Mutating a nanobody against a plasmid maintenance system killer protein

An arginine stood on a helix of the target, its long, positively charged side chain close to a leucine, an isoleucine and a methionine, so that charge and hydrophobic surface lay side by side. The target was a plasmid maintenance system killer protein from Bacillota, possibly one domain of it, and the binder was a nanobody. All complexes described here were modeled, and all binding outcomes were predicted from those models rather than measured.

Target sequence: MKLWENVYNNINPVDTYTQHGYNLIMIKSFADKETEKVYNQIFSKKLPQNIQKIALRKLIMIDNAKSVEDLRVPPANHLEQLQGDRNGQYSIRINDQYRICFLVIGQCDFCDVEIVDYH

Starting nanobody: QVQLVESGGGLVQAGGSLKVSCAASGRYFDVYSMAWFRQAPGKEREFVSGIKDDGSTYYADSVKGRFTISRDNTKNTVSLQMDSLKPEDTAVYYCAAGNLELYGSRLYMIVFYWGQGTQVTVSS

Predicted starting complex, target first:
Amino acid sequence: MKLWENVYNNINPVDTYTQHGYNLIMIKSFADKETEKVYNQIFSKKLPQNIQKIALRKLIMIDNAKSVEDLRVPPANHLEQLQGDRNGQYSIRINDQYRICFLVIGQCDFCDVEIVDYH
Amino acid sequence: QVQLVESGGGLVQAGGSLKVSCAASGRYFDVYSMAWFRQAPGKEREFVSGIKDDGSTYYADSVKGRFTISRDNTKNTVSLQMDSLKPEDTAVYYCAAGNLELYGSRLYMIVFYWGQGTQVTVSS
């Protein structure tokens, strides 16, 4: 993936774009019903109302990634590989409290995708 | 999947105006950020303008004050009104859908889908 950034008022030009192939869906499974609802634009009563659009935007990023490393941009994702009870999973942040956790199988199969309350 | 189709390009005299439009098909239009990029012969593709889902707009310095981006979520369209056109605005203009995010002082545009482009030619 080529990454592009246009700095509106400051100069560090890293454009981020994906010239993704047509119509690849990278998310292969969800770990829970509430995450699947958000992905399908169905309101979840169990998740805070104010995070659901942000979560969907992040799920769309996962759907368009060619590999897990694509998710390092934007930096606010804070992509990390998890340890402990979620060892082998990755996460990206929605906000200070909520993350999206997932497994990566092969290069770009994202599985057991789950919106998780980390506090 | 999203398809993007640009229209409205053409030939215009310097000082004139032109509006380019982009029709999007597929899911999630109201969630995407939309942007215009352009590429002149022999140059790299460059950011022109972007608009987030919340209506926030961004412009490259070279077009600020002359170009206006807008979106219509009921028609799934994004438009770029280009006024006070100069010969250096001559380029192929590309519609882009993706994620536009300001992080610190840097603007990040992650493009998921590109249109095929529309030619804008500004004669002196």

Residues are numbered sequentially along each chain, without an antibody numbering scheme. In the starting model, the nanobody's CDR1 lay against target I60, CDR2 met target K53 and R57 (that arginine), and CDR3 reached the stretch from target V73 to A76. Each step added mutations to the template, the best design so far, and was compared with it. Mutations always refer to the nanobody.

The first step, D53N+Y59W+Y103S, was predicted to be severely damaging. No reliable binding arrangement emerged, so only the old contacts offered clues. D53 in CDR2 had formed salt bridges with target K53 and R57, which neutral asparagine cannot make. Y103 in CDR3 had rested on target P75 and A76, a surface serine is probably too small to cover. Y59 had only grazed target Y8.

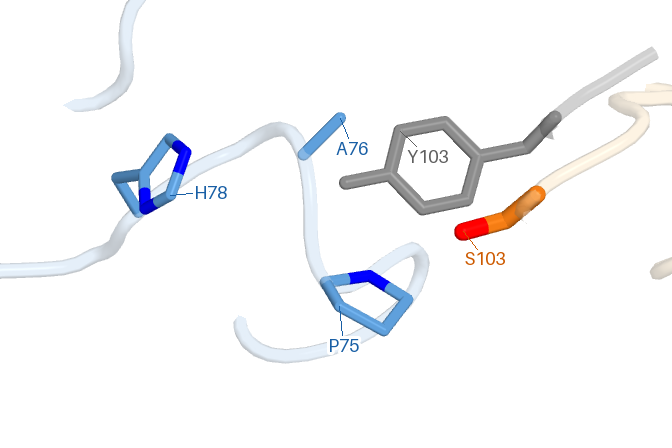
Y103S near target P75, A76 and H78, with the old side chain gray, the new one orange and target residues blue. Here and below, any dashes link polar atoms that lie close in one sampled model; the description keeps to bonds found in a majority of the models.

D53I+Y58L+Y59F was also predicted to be very damaging, and the variant could not be placed reliably. Isoleucine removed the charge that had paired with target K53 and R57, while leucine replaced the CDR2 ring lying against target Y8. Both failures involving D53 suggested that its acid mattered, although both also changed Y59.

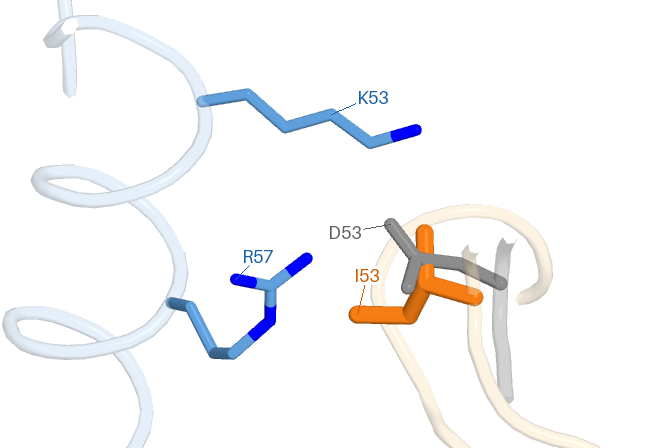
D53I overlaid on the template's pose, beside target K53 and R57.

For Y28L+S105G, the prediction was damaging, with the binding arrangement again uncertain. Y28 in CDR1 had hydrogen-bonded to the backbone of target Y39 while lying against Q41, L56 and I60. Leucine is hydrophobic but has no side-chain hydrogen-bonding group. It seemed the likelier cause, since S105 in CDR3 had only brushed target V7.

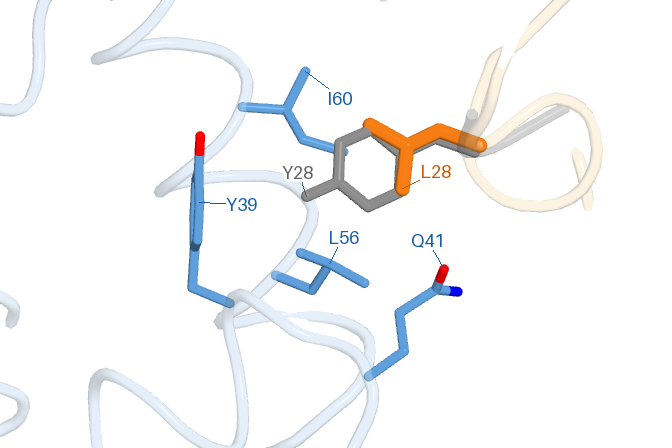
Y28L overlaid on the template's pose, among target Y39, Q41, L56 and I60.

Severe damage was predicted for D30S+Y58G+V111D, which gave no trustworthy complex. D30 in CDR1 had been at the fringe of target Q41 and K53, and V111 in CDR3 at the fringe of T16, T18 and Q19. Losing the Y58 ring or putting a charge in place of hydrophobic valine might each have been costly.

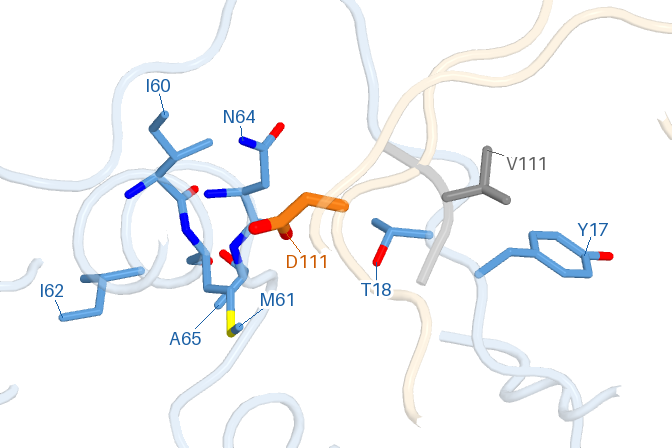
V111D overlaid on the template's pose, with target residues including T18, I60, M61 and N64.

V31P+Y59V+Y103K was predicted to be strongly damaging, and its position on the target was unresolved. V31 in CDR1 had sat against target R57 and I60, and proline may have distorted that loop. Flexible, charged lysine was also an unlikely substitute for the Y103 ring on nonpolar target P75 and A76.

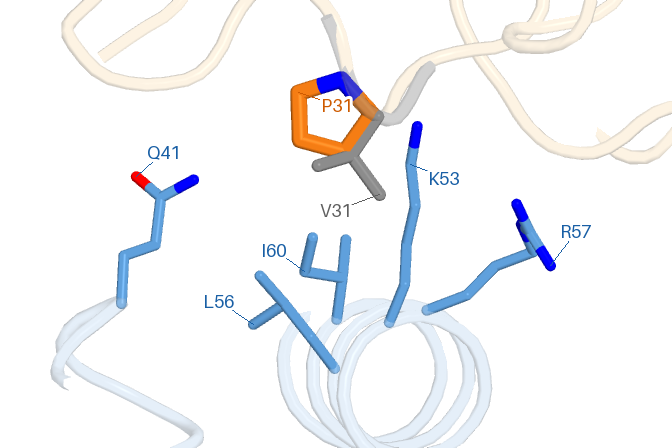
V31P overlaid on the template's pose, near target L56, R57 and I60.

R27F+V31N+S105H came out as severely damaging in the prediction, without a dependable pose. R27 in CDR1 had only skimmed target Y39 and N40, and S105 was similarly peripheral. The plainest mismatch was polar asparagine replacing the valine beside hydrophobic target I60, though the step did not isolate it.

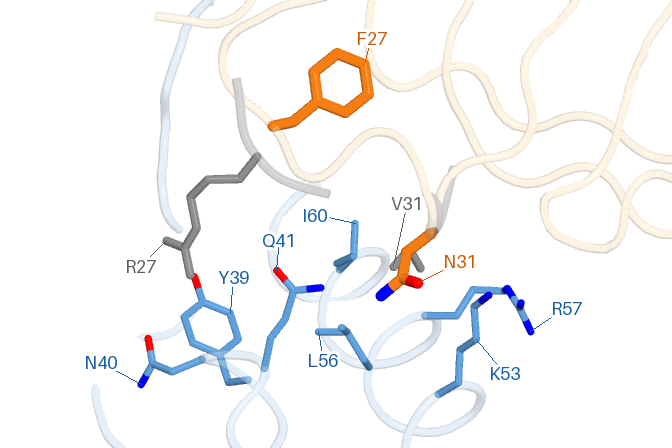
V31N and R27F overlaid on the template's pose, near target Y39, N40, R57 and I60.

L102E+S105D+V111I, all in CDR3, was predicted to be advantageous. L102 had made no lasting target contact, and S105 and V111 only glancing ones. None of their replacements held a steady contact either, so direct interactions did not explain the gain. The nanobody shifted on the target, perhaps because the added acids and larger isoleucine changed how the loop settled. This variant became the template.

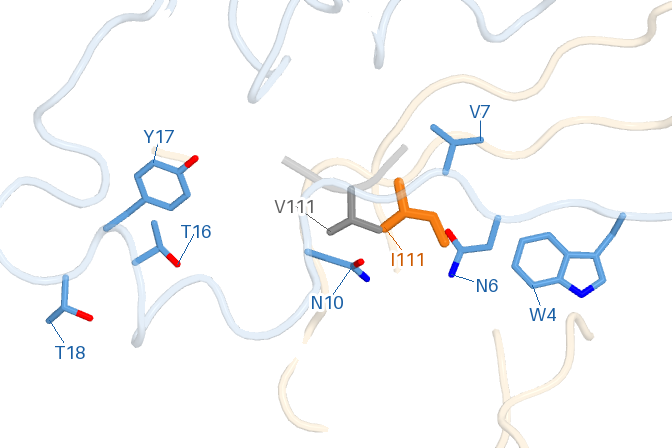
V111I with nearby target residues including W4, N10, T16 and T18.

E101F+L107F in CDR3 was predicted to be tolerated, leaving the design about level. F101 covered target V73 as well as the P74 that glutamate had touched. Unlike the leucine before it, F107 engaged the target, packing against V14 and forming a hydrogen bond between their backbones. However, the pose moved, Y103 lost target A76 and Y108 lost target P75. Gains and losses apparently canceled, and the mutations were not kept.

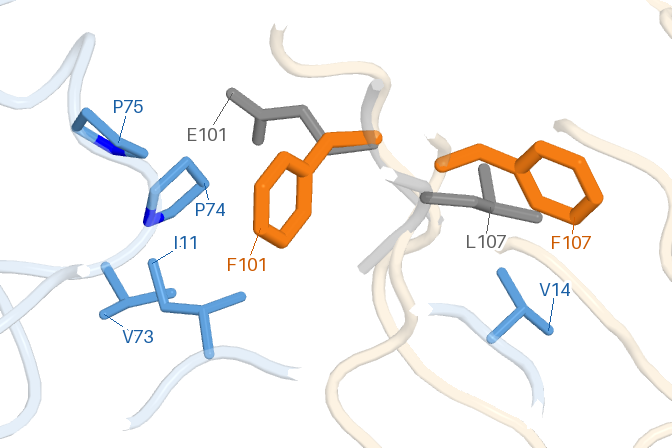
E101F and L107F near target V14, V73 and P74, with the old binder overlaid on the new pose.

Y28W+D105E+L107T was predicted to be damaging. Tryptophan retained the hydrogen bond to the target Y39 backbone and the packing against Q41, L56 and I60, and added packing on Y39 itself. E105 stayed clear of the target, and T107 just reached target N6. The pose shifted, but these contacts did not account for the decline.

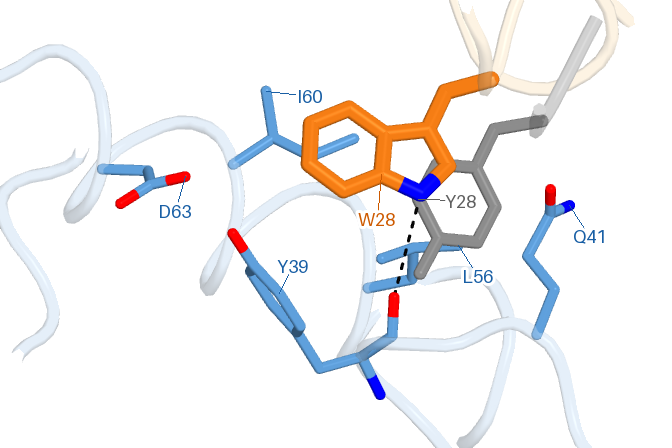
Y28W among target Y39, Q41, L56, I60 and D63.

The prediction for L107W+Y108A was likewise damaging. Y108 in CDR3 had spanned target E5, V73 and P75, whereas alanine touched only V7, and W107 merely brushed target V7 and Y8. Y103 also left target P75 and A76, and N99 left target M61. The large ring at 108 may have been supporting its neighbors' contacts.

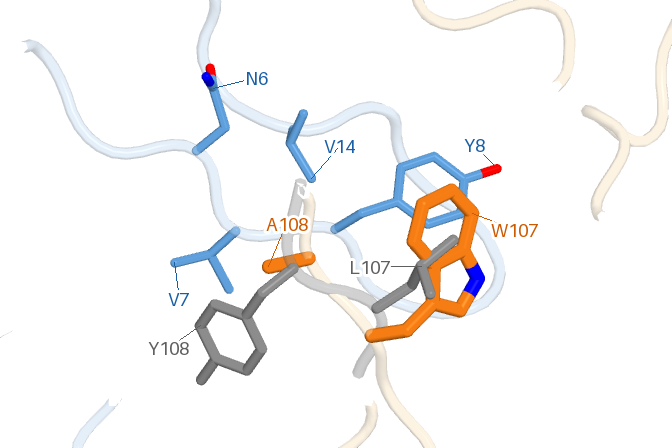
L107W and Y108A near target N6, V7, Y8 and V14, with the old binder overlaid on the new pose.

D30L+Y103P was predicted to be heavily damaging. L30 stayed marginal, near target K53, but P103 lost the tyrosine's hold on target P75 and A76. The nanobody moved, and Y108 also came off target P75. Serine, lysine and proline at 103 had now all appeared in much poorer variants, suggesting a preference for the aromatic ring, though none was tested alone.

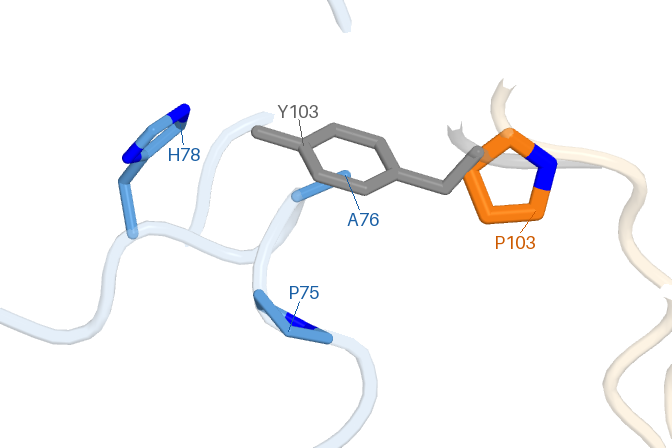
Y103P beside target P75, A76 and H78.

Y58P+I110P, too, was predicted to be severely damaging. Position 58 had no stable target contact in either this template or the variant. I110 in CDR3 had packed against target V73 and P74, while proline only grazed Y8 and V73. Lost hydrophobic contact or a constrained backbone could explain the result. The shifted pose brought V31 onto target L56 and E102 onto target K2, evidently without compensating.

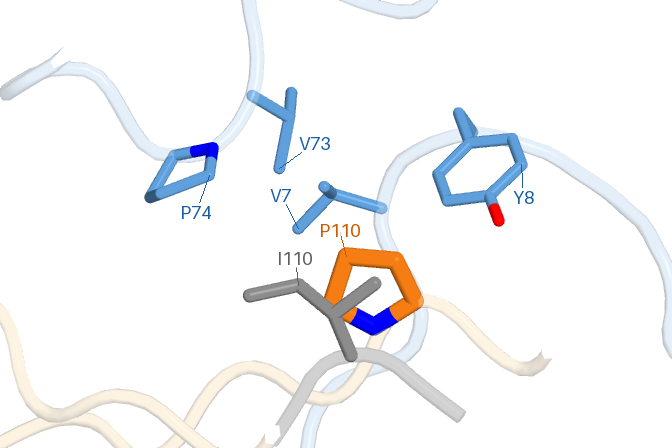
I110P near target V7, Y8, V73 and P74.

K52T+N99F was predicted to be advantageous. Neither residue at CDR2 position 52 steadily touched the target. In CDR3, N99 had reached only target M61, whereas phenylalanine covered R57, I60 and M61, a plausible fit because an arginine's hydrocarbon stem can pack against a ring. As the pose adjusted, E101 took over the salt bridge to target R57 from D53, L107 met target W4, and framework Q1 hydrogen-bonded to the backbone of target L24. F99 seemed the likelier contributor, and both mutations entered the template.

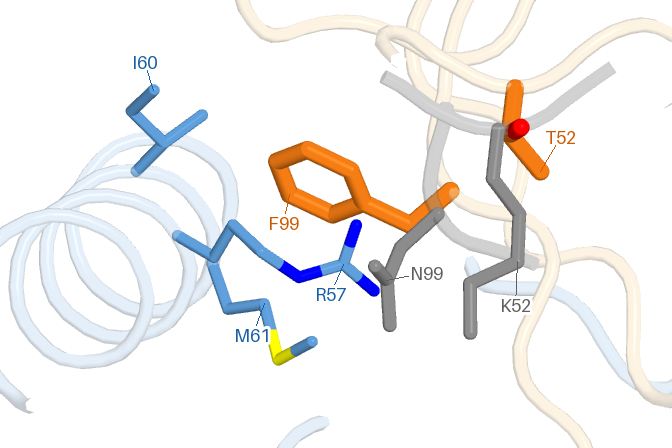
N99F and K52T with target R57, I60 and M61.

F99S+R106I was predicted to be damaging. Small, polar serine gave up the ring's packing and kept only a faint contact with target M61. R106 in CDR3 had formed a salt bridge with target E5, and isoleucine held no contact. The pose changed, target R57 returned from E101 to D53, and Q1 lost its hydrogen bond. This fitted a need for hydrophobic bulk at 99, although the lost arginine could share the blame.

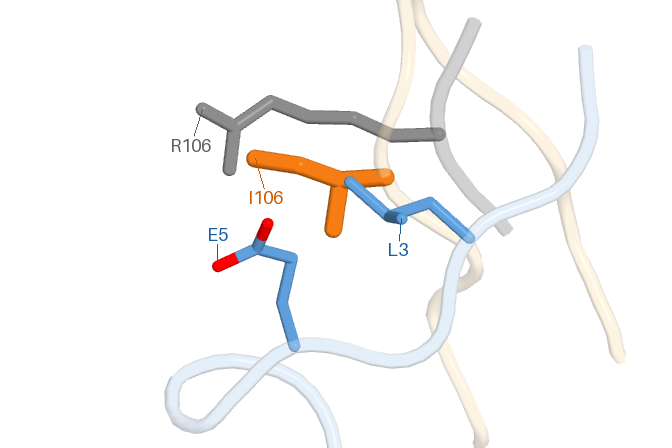
R106I near target L3 and E5.

Severe damage was the prediction for D30Y+V31F+Y108F. Y30 did not engage the target, and F108 kept target P75 while adding V7. F31 lay against target Q41, K53 and L56 instead of the I60 that valine had covered. F112 in CDR3 lost target I11 and I60, and I110 lost target V73. The ring at 31 may have been too bulky to preserve the surrounding fit.

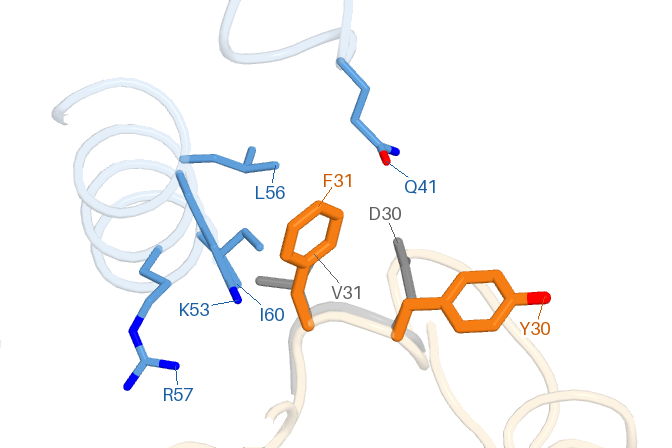
V31F and D30Y near target Q41, K53, L56 and I60.

Y32R+Y108F+I111T was predicted to be damaging. Y32 in CDR1 had rested on target I60, and arginine lost that contact, perhaps disfavored by the positive target residues nearby. F108 still covered target P75, T111 remained peripheral near target Y8 and N10, and Q1 lost its hydrogen bond. Y32R was a reasonable suspect, but Y108F had now appeared in two poorer variants and could not be cleared.

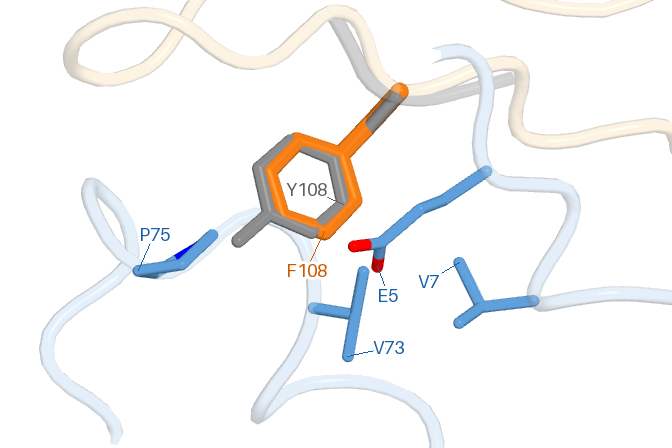
Y108F with target E5, V7, V73 and P75.

The best design overall carried K52T+N99F+L102E+S105D+V111I. It was predicted to be far better than the starting nanobody, with a confidently modeled interface.

Final nanobody: QVQLVESGGGLVQAGGSLKVSCAASGRYFDVYSMAWFRQAPGKEREFVSGITDDGSTYYADSVKGRFTISRDNTKNTVSLQMDSLKPEDTAVYYCAAGFLEEYGDRLYMIIFYWGQGTQVTVSS

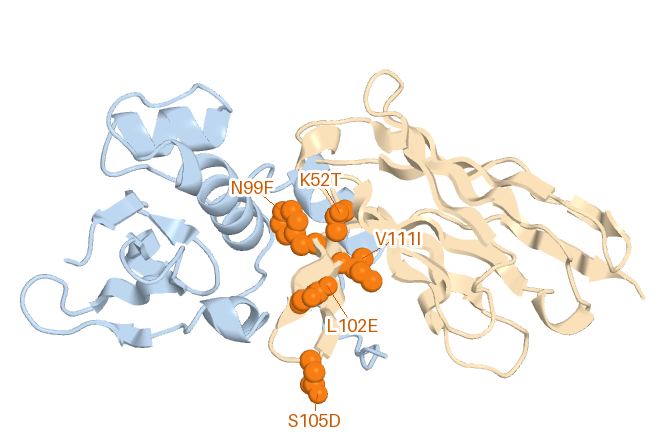
The final complex, with the target pale blue, the nanobody pale orange and side chains differing from the start as orange spheres.

Taken together, the predictions favored hydrophobic coverage of the target helix around I60 and M61, supplied by compact V31 and aromatic Y32, F99 and F112, with Y28 adding a hydrogen bond to the target Y39 backbone. They favored covering target V73 to A76 with branched I110 and the rings of Y103 and Y108. In the final model, nanobody F47, L100, L107 and M109 also gathered around target W4. Complementary charges completed the interface, with nanobody D53, E101, E102 and R106 pairing with target K53, R57, K2 and E5, respectively, although replacing E101 was tolerated in an earlier template.

The predictions disfavored variants that removed the acid at 53, replaced the rings at 28, 32, 99, 103 or 108, made position 31 polar or bulky, or put proline at 31, 103 or 110. Because every step combined mutations, these preferences remained inferences, and new contacts gave no predicted benefit when established packing was lost in exchange.